The target is a TIGR02757 family protein from Bacteroidota.

Target sequence: MKDIKAYLDEKVAQYNRPNFIKDDPISLPHSLSKAADREIIGFWVAVLAWGRRASIIKSGKRLLELMDYAPHDFIVNHEEADRKAFLDFKHRTFQPTDALYFLHWLQQYYQKEDSLEQAFARHLGPEDEHVGPALLGFEQDFFALEEAPQRTRKHIATPARKSACKRLNMFLRWMVRRDEAGVDFGLWRQISPAQLLLPLDVHVGRQARTLGLLKRTKDDWAACLELGQAARTLSAEDPAKYDFALFGMGVEGELL

Starting minibinder sequence: GNIVKISQEEFVEEIYDIYEMYIDEVKKLVKAFVKQEGLQLNGDTEVDLDELVEMFDKFYDAVQ

Backbone model:
Amino acid sequence: MKDIKAYLDEKVAQYNRPNFIKDDPISLPHSLSKAADREIIGFWVAVLAWGRRASIIKSGKRLLELMDYAPHDFIVNHEEADRKAFLDFKHRTFQPTDALYFLHWLQQYYQKEDSLEQAFARHLGPEDEHVGPALLGFEQDFFALEEAPQRTRKHIATPARKSACKRLNMFLRWMVRRDEAGVDFGLWRQISPAQLLLPLDVHVGRQARTLGLLKRTKDDWAACLELGQAARTLSAEDPAKYDFALFGMGVEGELL
Amino acid sequence: GNIVKISQEEFVEEIYDIYEMYIDEVKKLVKAFVKQEGLQLNGDTEVDLDELVEMFDKFYDAVQ
């Protein structure tokens, strides 16, 4: 591979297209138009984004149905009785107890803030090289309420536990990254695309290692930082676009 | 149902993907889980992966 940037930029162009949306969890926030609606369903679906994409999308559609296809209005205005419909919501290890806490936390949050952006951006300054501080601060804030169940902590990853934070990095890419492809939303302006990290899982890690972008063998926080630095070397202003290339090649089973 | 033949190492990878926690911690937890449940995850016997993950989740919640 003599020109890795040119190769990866070509792969980004191949996979970062509107036809990506229909088969990806990002299709759930794409089905809505209001920014806060996209934030809420995007966040929740990103947290559920493990296993088969079809199963994730099915659960996301159920969440939308339960929130009357108006997540923000439901979150802000619902009363305790309205939470009963969520007692049947399950997505594998994500259980009704977790769903009730998500409703509670999101309601407390959106009664004070107009956008979920502040939950991340308040912990991040323009001098920060990457979103690590935002990920750390968000998890602390999310579990600061007295009502937080211990079991729910497993659903929100954090660098403090050496996680690569794949799902939250994917959510941040959706909210922050902007271009003309129409896939990512670019809703958030207080976090720079240059500060984004890539969602690192086993599949992205395998592709990155084959390409020489990642040496660390564990897919942990340190590997996420290493991959982020390699991506910034290729594109200082938009490193997270390379997730489309790495993820796309892994899904397609392309030979590297 | 999701019926598979799965090794302990493959189950570690499945749990790691689900929980997004440090891989060395996942290895310790899976080892303790299989010991407590008397399981042999050697890749030779079919298991219901969804059921196995639910069993692990209950174990995980109990040891927190």
């Amino acid at each position: 591979m003599k020109d890795i940037k040119a190769y990866l930029d070509e792969k980004v162009a191949q996979y970062n297209r509107p036809n990506f949306i229909k088969d990806d969890p990002i299709s759930l926030p794409h089905s809505l138009s209001k920014a806060a609606d996209r934030e809420i369903i995007g966040f929740w679906v990103a947290v559920l984004a493990w296993g088969r994409r079809a199963s994730i999308i099915k659960s996301g559609k159920r969440l939308l149905e339960l929130m009357d296809y108006a997540p923000h209005d439901f979150i802000v205005n619902h009363e305790e009785a309205d939470r009963k419909a969520f007692l049947d919501f399950k997505h594998r290890t994500f259980q009704p107890t977790d769903a009730l806490y998500f409703l509670h936390w999101l309601q407390q949050y959106y009664q004070k803030e107009d956008s979920l952006e502040q939950a991340f951006a308040r912990h991040l300054g323009p001098e920060d090289e990457h979103v690590g501080p935002a990920l750390l601060g968000f998890e602390q804030d999310f579990f600061a309420l007295e009502e937080a169940p211990q079991r729910t902590r497993k659903h929100i990853a954090t660098p403090a536990r050496k996680s690569a934070c794949k799902r939250l990095n994917m959510f941040l890419r959706w909210m922050v990254r902007r271009d003309e492809a129409g896939v990512d939303f670019g809703l958030w302006r207080q976090i720079s695309p240059a500060q984004l990290l890539l969602p690192l899982d086993v599949h992205v890690g395998r592709q990155a290692r084959t390409l020489g972008l990642l040496k660390r063998t564990k897919d942990d926080w340190a590997a996420c930082l290493e991959l982020g630095q390699a991506a910034r070397t290729l594109s200082a202003e938009d490193p997270a676009k390379y997730d489309f290339a790495l993820f796309g090649m892994g899904v397609e089973g392309e030979l590297l | 149902g999701n019926i598979v033949k799965i090794s302990q190492e493959e189950f570690v990878e499945e749990i790691y993907d689900i929980y997004e926690m440090y891989i060395d911690e996942v290895k310790k937890l899976v080892k303790a889980f299989v010991k407590q449940e008397g399981l042999q995850l050697n890749g030779d016997t079919e298991v219901d992966l969804d059921e196995l993950v639910e069993m692990f989740d209950k174990f995980y919640d109990a040891v927190q």

Every structure and binding effect described here was predicted by computer, not measured.

The first mutant was D17H+Y22W. In the binder's first helix, D17 hydrogen-bonded through its backbone to target R167, while Y22, in the following loop, touched target K162, K218 and D220. Predicted binding was worse than that of the starting design, which remained the current lead. H17 rested against target V202 and W22 kept only K162, so lost hydrogen bonds may have been the cost.

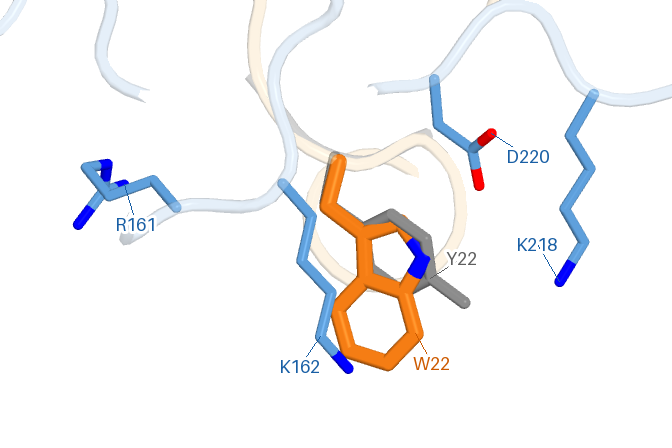
Y22W near target K162, K218 and D220, with the old side chain gray, the new one orange and target residues blue, as in all close-ups. In every panel, a dashed line is a polar contact in that particular model; a bond that most other predictions lack is treated as absent in the text.

E20R+I23Q changed loop residue E20, which formed a salt bridge with target R167 and hydrogen bonds with the backbone of K166 and R167, and second-helix I23, which leaned on target K218. The modelled variant was seemingly a far weaker binder. It had no reliable placement, plausibly because arginine brought positive charge to an already positive site.

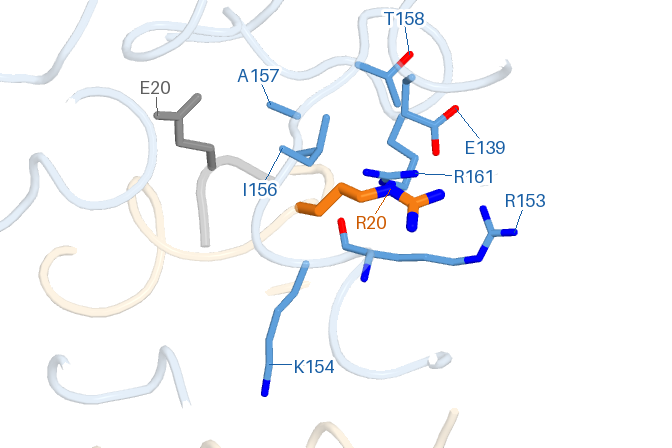
E20R with target R153, K154, A157 and R161.

Y16L+I18F altered the first helix, where Y16 hydrogen-bonded to the backbone of target D219 and I18 lay against target W50. The binder was now expected to bind less readily. L16 made no lasting contact, while F18 spread across target W50, T93, K154 and H155. Touching more of the target was evidently not enough.

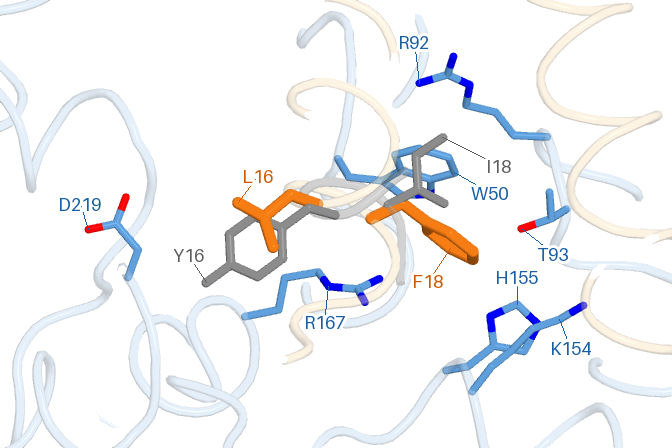
Y16L+I18F with target W50, T93, K154, H155 and D219.

E20D+D61E shortened the loop glutamate and lengthened third-helix D61, which paired with target R151 and K154. Predicted binding was far worse than the current lead's. E61 kept both salt bridges, but D20 lost its hold on target R167, suggesting that position 20 needed reach as well as charge.

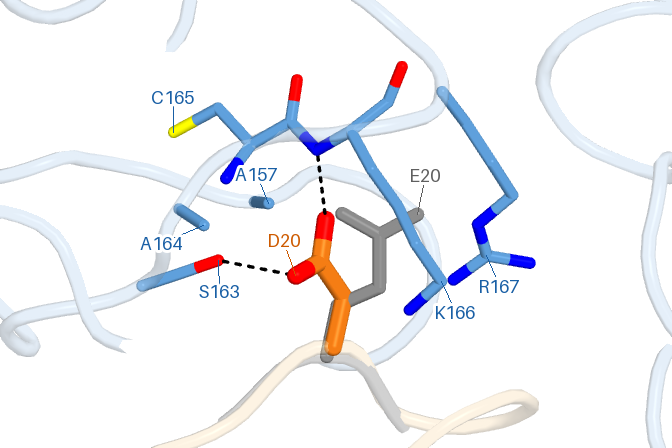
E20D with target S163, C165, K166 and R167.

Y22E+D50E replaced the tyrosine touching target K162, K218 and D220, along with a third-helix aspartate paired with target R92. In the model, this variant looked like a stronger binder, and it became the current lead. E50 kept the salt bridge, and binder D17 gained a hydrogen bond to the backbone of target G51. E22 sat near the like-charged target D220, so its contacts did not readily explain the gain.

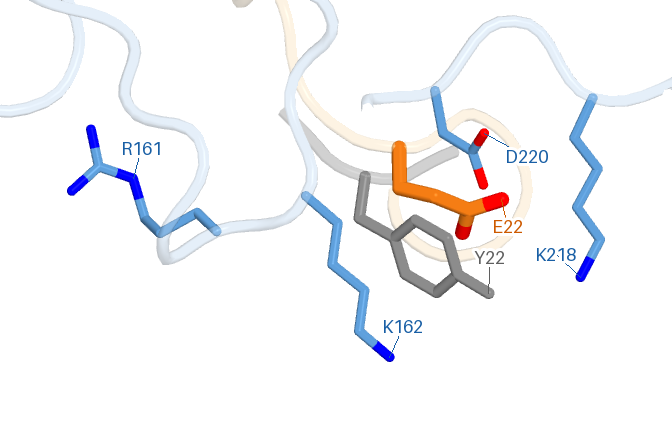
Y22E with target R161, K162, K218 and D220.

E20R+D24E substituted the partner of target R167 and a second-helix aspartate paired with target K218. This binder was predicted to engage the target much less readily. No dependable pose emerged. Since D24E preserved charge, the reversal at position 20 was the likelier cause.

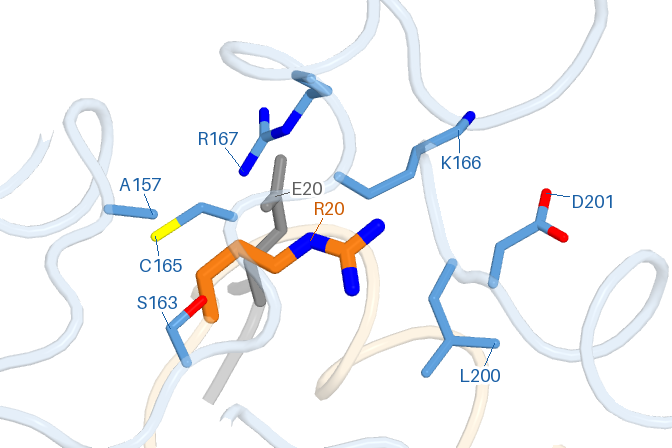
E20R with target S163, K166, R167 and D201.

Y19Q+D57E changed first-helix Y19, which lay against target K154, and third-helix D57, which touched target T93 and paired with R151 and K154. Computed binding fell far below that of the current lead. The binder had no convincing position, perhaps because both substitutions disturbed the surroundings of target K154.

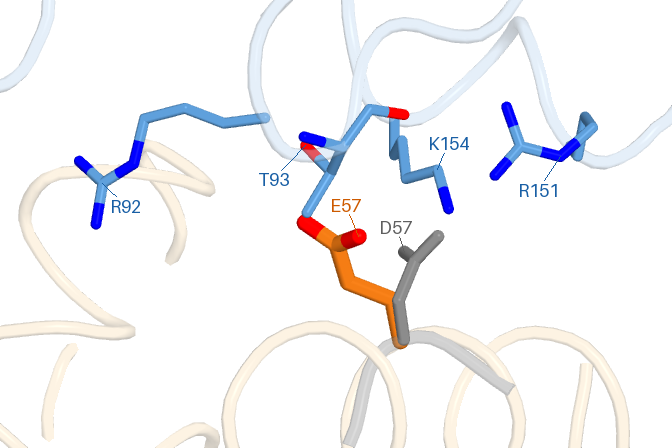
D57E with target T93, R151 and K154.

Y19D+E22W exchanged that same tyrosine and the loop glutamate near target D220. The modelled variant appeared to be a much weaker binder. It docked differently, with D19 pairing with target R161 and W22 resting on Q150 and K154. The tyrosine ring may have helped set the earlier orientation.

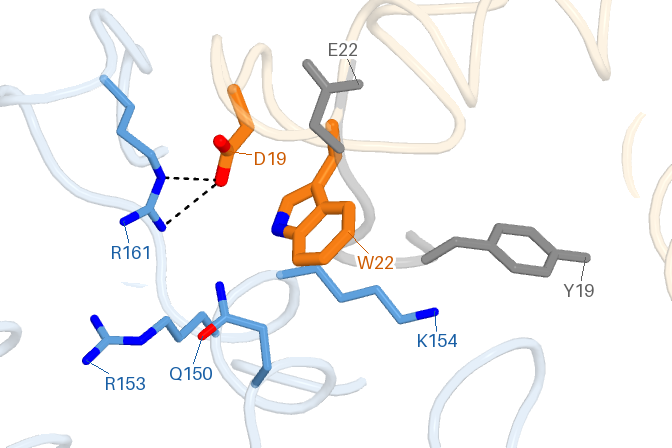
Y19D+E22W with target Q150, K154 and R161.

E14M+E20S removed the acids paired with target R92 and R167, respectively. The binder was now expected to bind far less readily. Its pose shifted, first-helix M14 found no stable partner, and S20 moved toward target K154, A157 and R161. Losing the salt bridges probably loosened its anchoring.

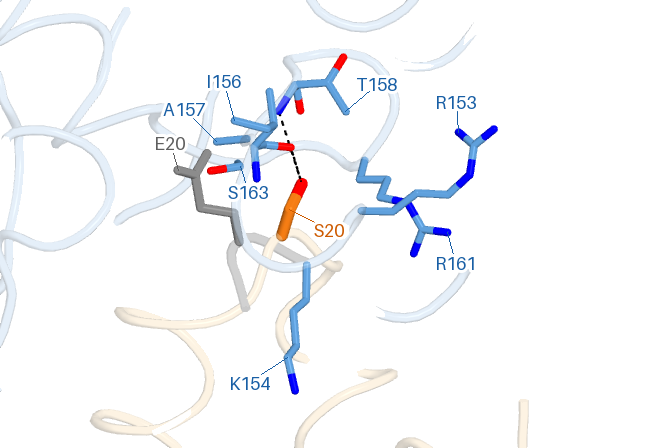
E20S with target K154, I156, A157, T158 and R161.

D17Q+D61Q neutralized two aspartates. In the current lead, D17 bonded to the backbone of target G51 and paired with K166, while D61 paired with target R151 and K154. Predicted binding was far worse than before. Q17 only grazed target R167 and Q61 merely rested on R151, suggesting that neutral amides were poor stand-ins for acids here.

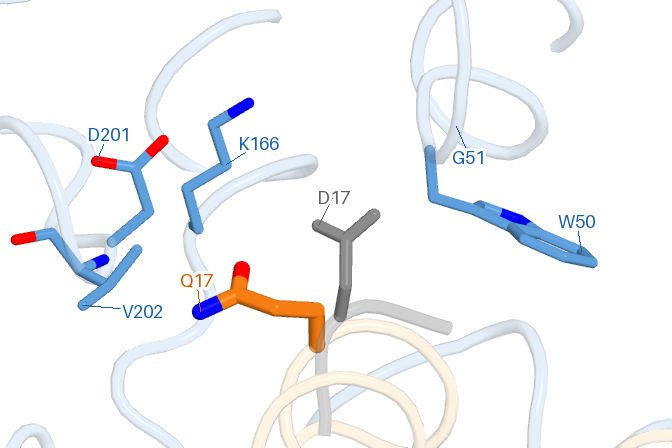
D17Q with target G51, K166 and D201.

E14D+D61Y changed the acid facing target R92 and the one bridging R151 and K154. As modelled, the variant seemed a far weaker binder. D14 kept its salt bridge, but Y61 lay against target Q150 and R153 in a shifted pose. The missing charge at position 61 was a plausible cause.

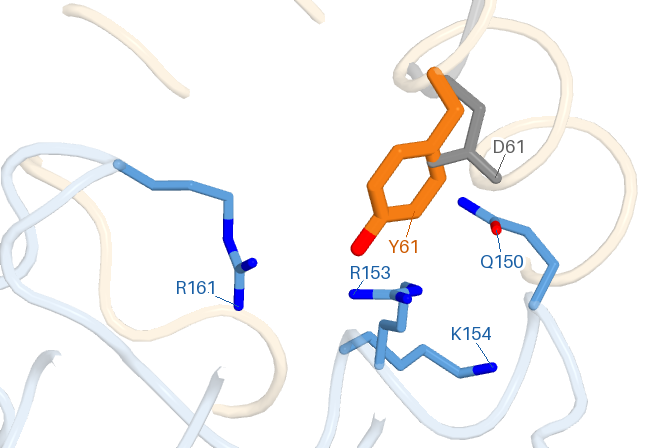
D61Y with target Q150, R153 and K154.

E13V+Y19E replaced a first-helix glutamate with no consistent target contact and the tyrosine lying on target K154. The binder was predicted to bind much less readily. It could not be placed with any certainty, hinting that an acid could not replace the ring at position 19, even beside a lysine.

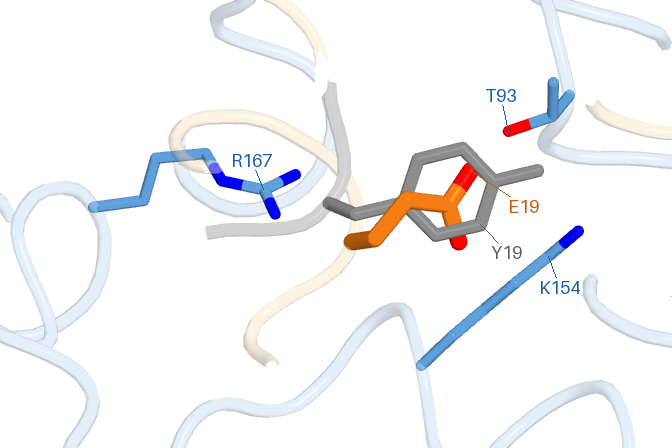
Y19E with target T93, K154 and R167.

D17S+E20A trimmed the acids paired with target K166 and R167. Computed binding was far poorer than the current lead's. S17 scarcely reached target R167, and A20 lay by K154, A157 and R161 instead. These small, neutral side chains presumably could not hold the positive K166 and R167 pair.

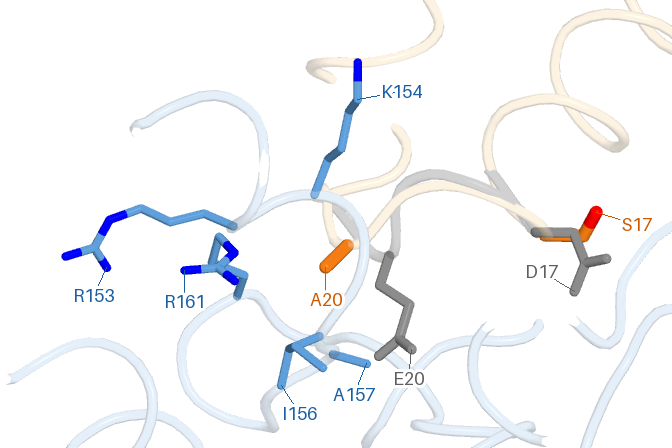
D17S+E20A with target K154, A157 and R161.

Y16Q+E50D replaced the tyrosine touching target V202 and D219 and restored the aspartate opposite target R92. The modelled variant was apparently a stronger binder and took over as the current lead. Q16 only brushed target D219, and D50 kept the salt bridge. The contacts offered no clear reason for the gain, though the tyrosine was evidently dispensable.

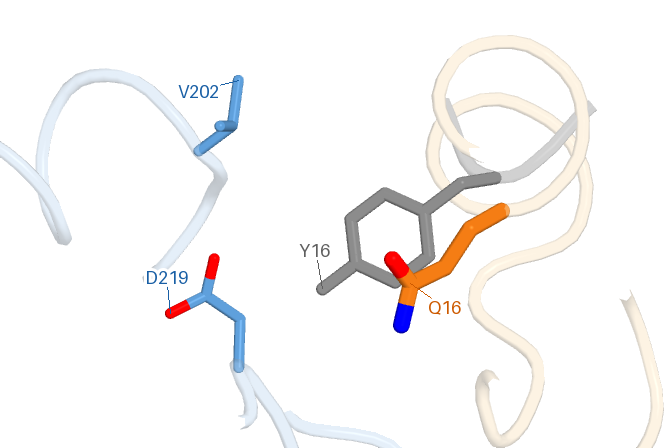
Y16Q with target V202 and D219.

Y19K+E22Q changed the tyrosine on target K154 and the loop glutamate, which by now touched target K162 and paired with K218. The binder was expected to bind far less readily. No trustworthy pose was found. Losing the ring and adding net positive charge opposite these lysines could both have contributed.

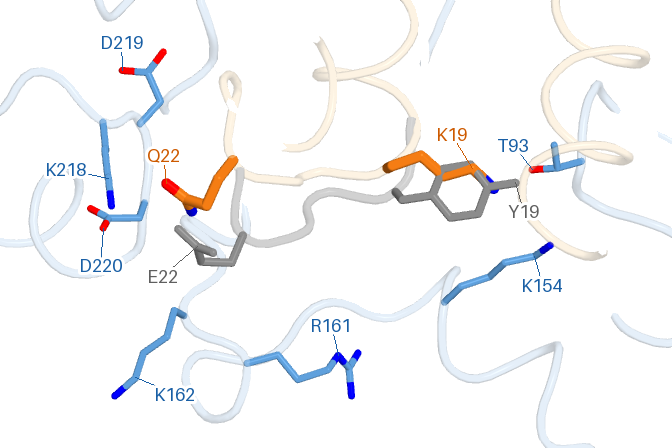
Y19K+E22Q with target K154, K162 and K218.

I18E+E54M substituted the isoleucine against target W50 and a third-helix glutamate that hardly reached target K90. Predicted binding was better than that of the current lead, and both substitutions were kept. E18 hydrogen-bonded to target W50 and T93 and formed a salt bridge with R92, while M54 settled against target R92, T93 and Q95. Either could have helped, one by satisfying polar groups and the other by covering the adjoining surface.

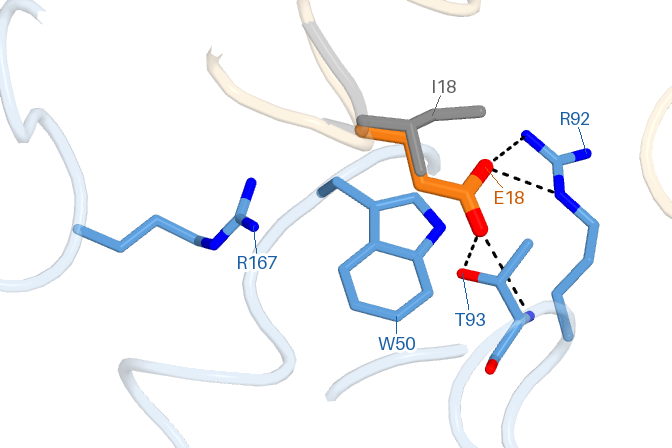
I18E with target W50, R92, T93 and R167.

E18Y+E20V replaced the glutamate bonded to target W50, R92 and T93 and the one paired with R167. In the model, the variant seemed a much weaker binder. The pose slid, leaving Y18 on target W50 and R167, and V20 by K154, A157 and R161. Nonpolar contact apparently could not make up for the lost polar networks.

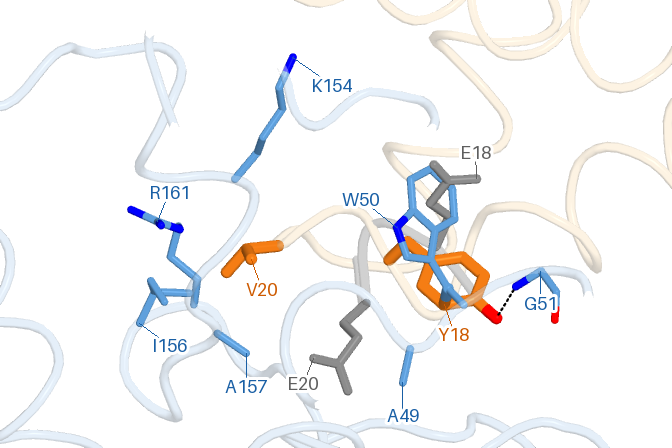
E18Y+E20V with target W50, K154, A157 and R161.

E18A+D61E cut back the glutamate at target W50, R92 and T93 and extended the aspartate bridging R151 and K154. The binder was predicted to bind less readily. A18 still touched target W50 but lost R92 and T93, while E61 kept a salt bridge only with K154. Either loss could have mattered.

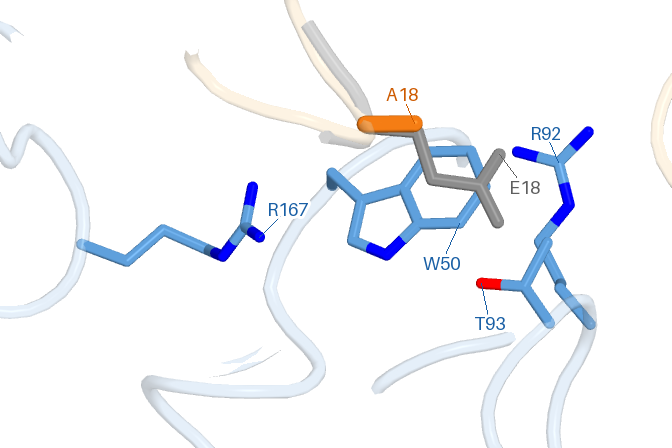
E18A with target W50, R92, T93 and R167.

The best design overall was therefore the lead that emerged from I18E+E54M. It carried Y16Q+I18E+Y22E+E54M relative to the start, with position 50 back at aspartate. Its predicted binding was far better than the starting design's, and its interface was modelled with confidence.

Final sequence: GNIVKISQEEFVEEIQDEYEMEIDEVKKLVKAFVKQEGLQLNGDTEVDLDELVMMFDKFYDAVQ

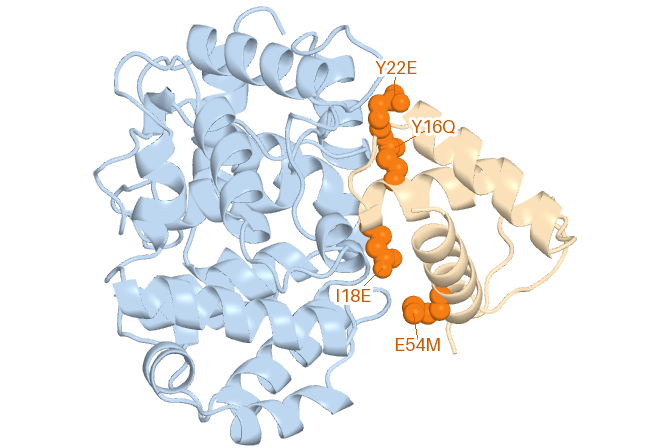
The final complex, with the target pale blue, the binder pale orange and side chains that differ from the start as orange spheres.

Because substitutions came in pairs, no single one was tested alone, but the predictions broadly favored well-placed acids against this target's lysines and arginines. The clearest case was binder E20, reaching target R167 and the backbone around K166: every mutant that replaced it, even with aspartate, fared far worse. The same held for binder Y19, whose ring lay on target K154 and T93.

Around those positions, the predictions favored glutamate at binder position 18 for target W50, R92 and T93, aspartate at 17 near target K166 and R167, and aspartates at 57 and 61 for target R151 and K154. Binder E14 and either acid at 50 paired with target R92, while binder E22 and D24 paired with target K218. Methionine at 54 suited the surface by target R92, T93 and Q95, and position 16 did not need an aromatic ring.

The predictions argued against positive residues at binder positions 19 and 20, neutralizing 17, 20 or 61, and bulky aromatics at 18, 22 or 61. They favored matching each acid's length to its site, since even charge-preserving swaps sometimes cost a salt bridge.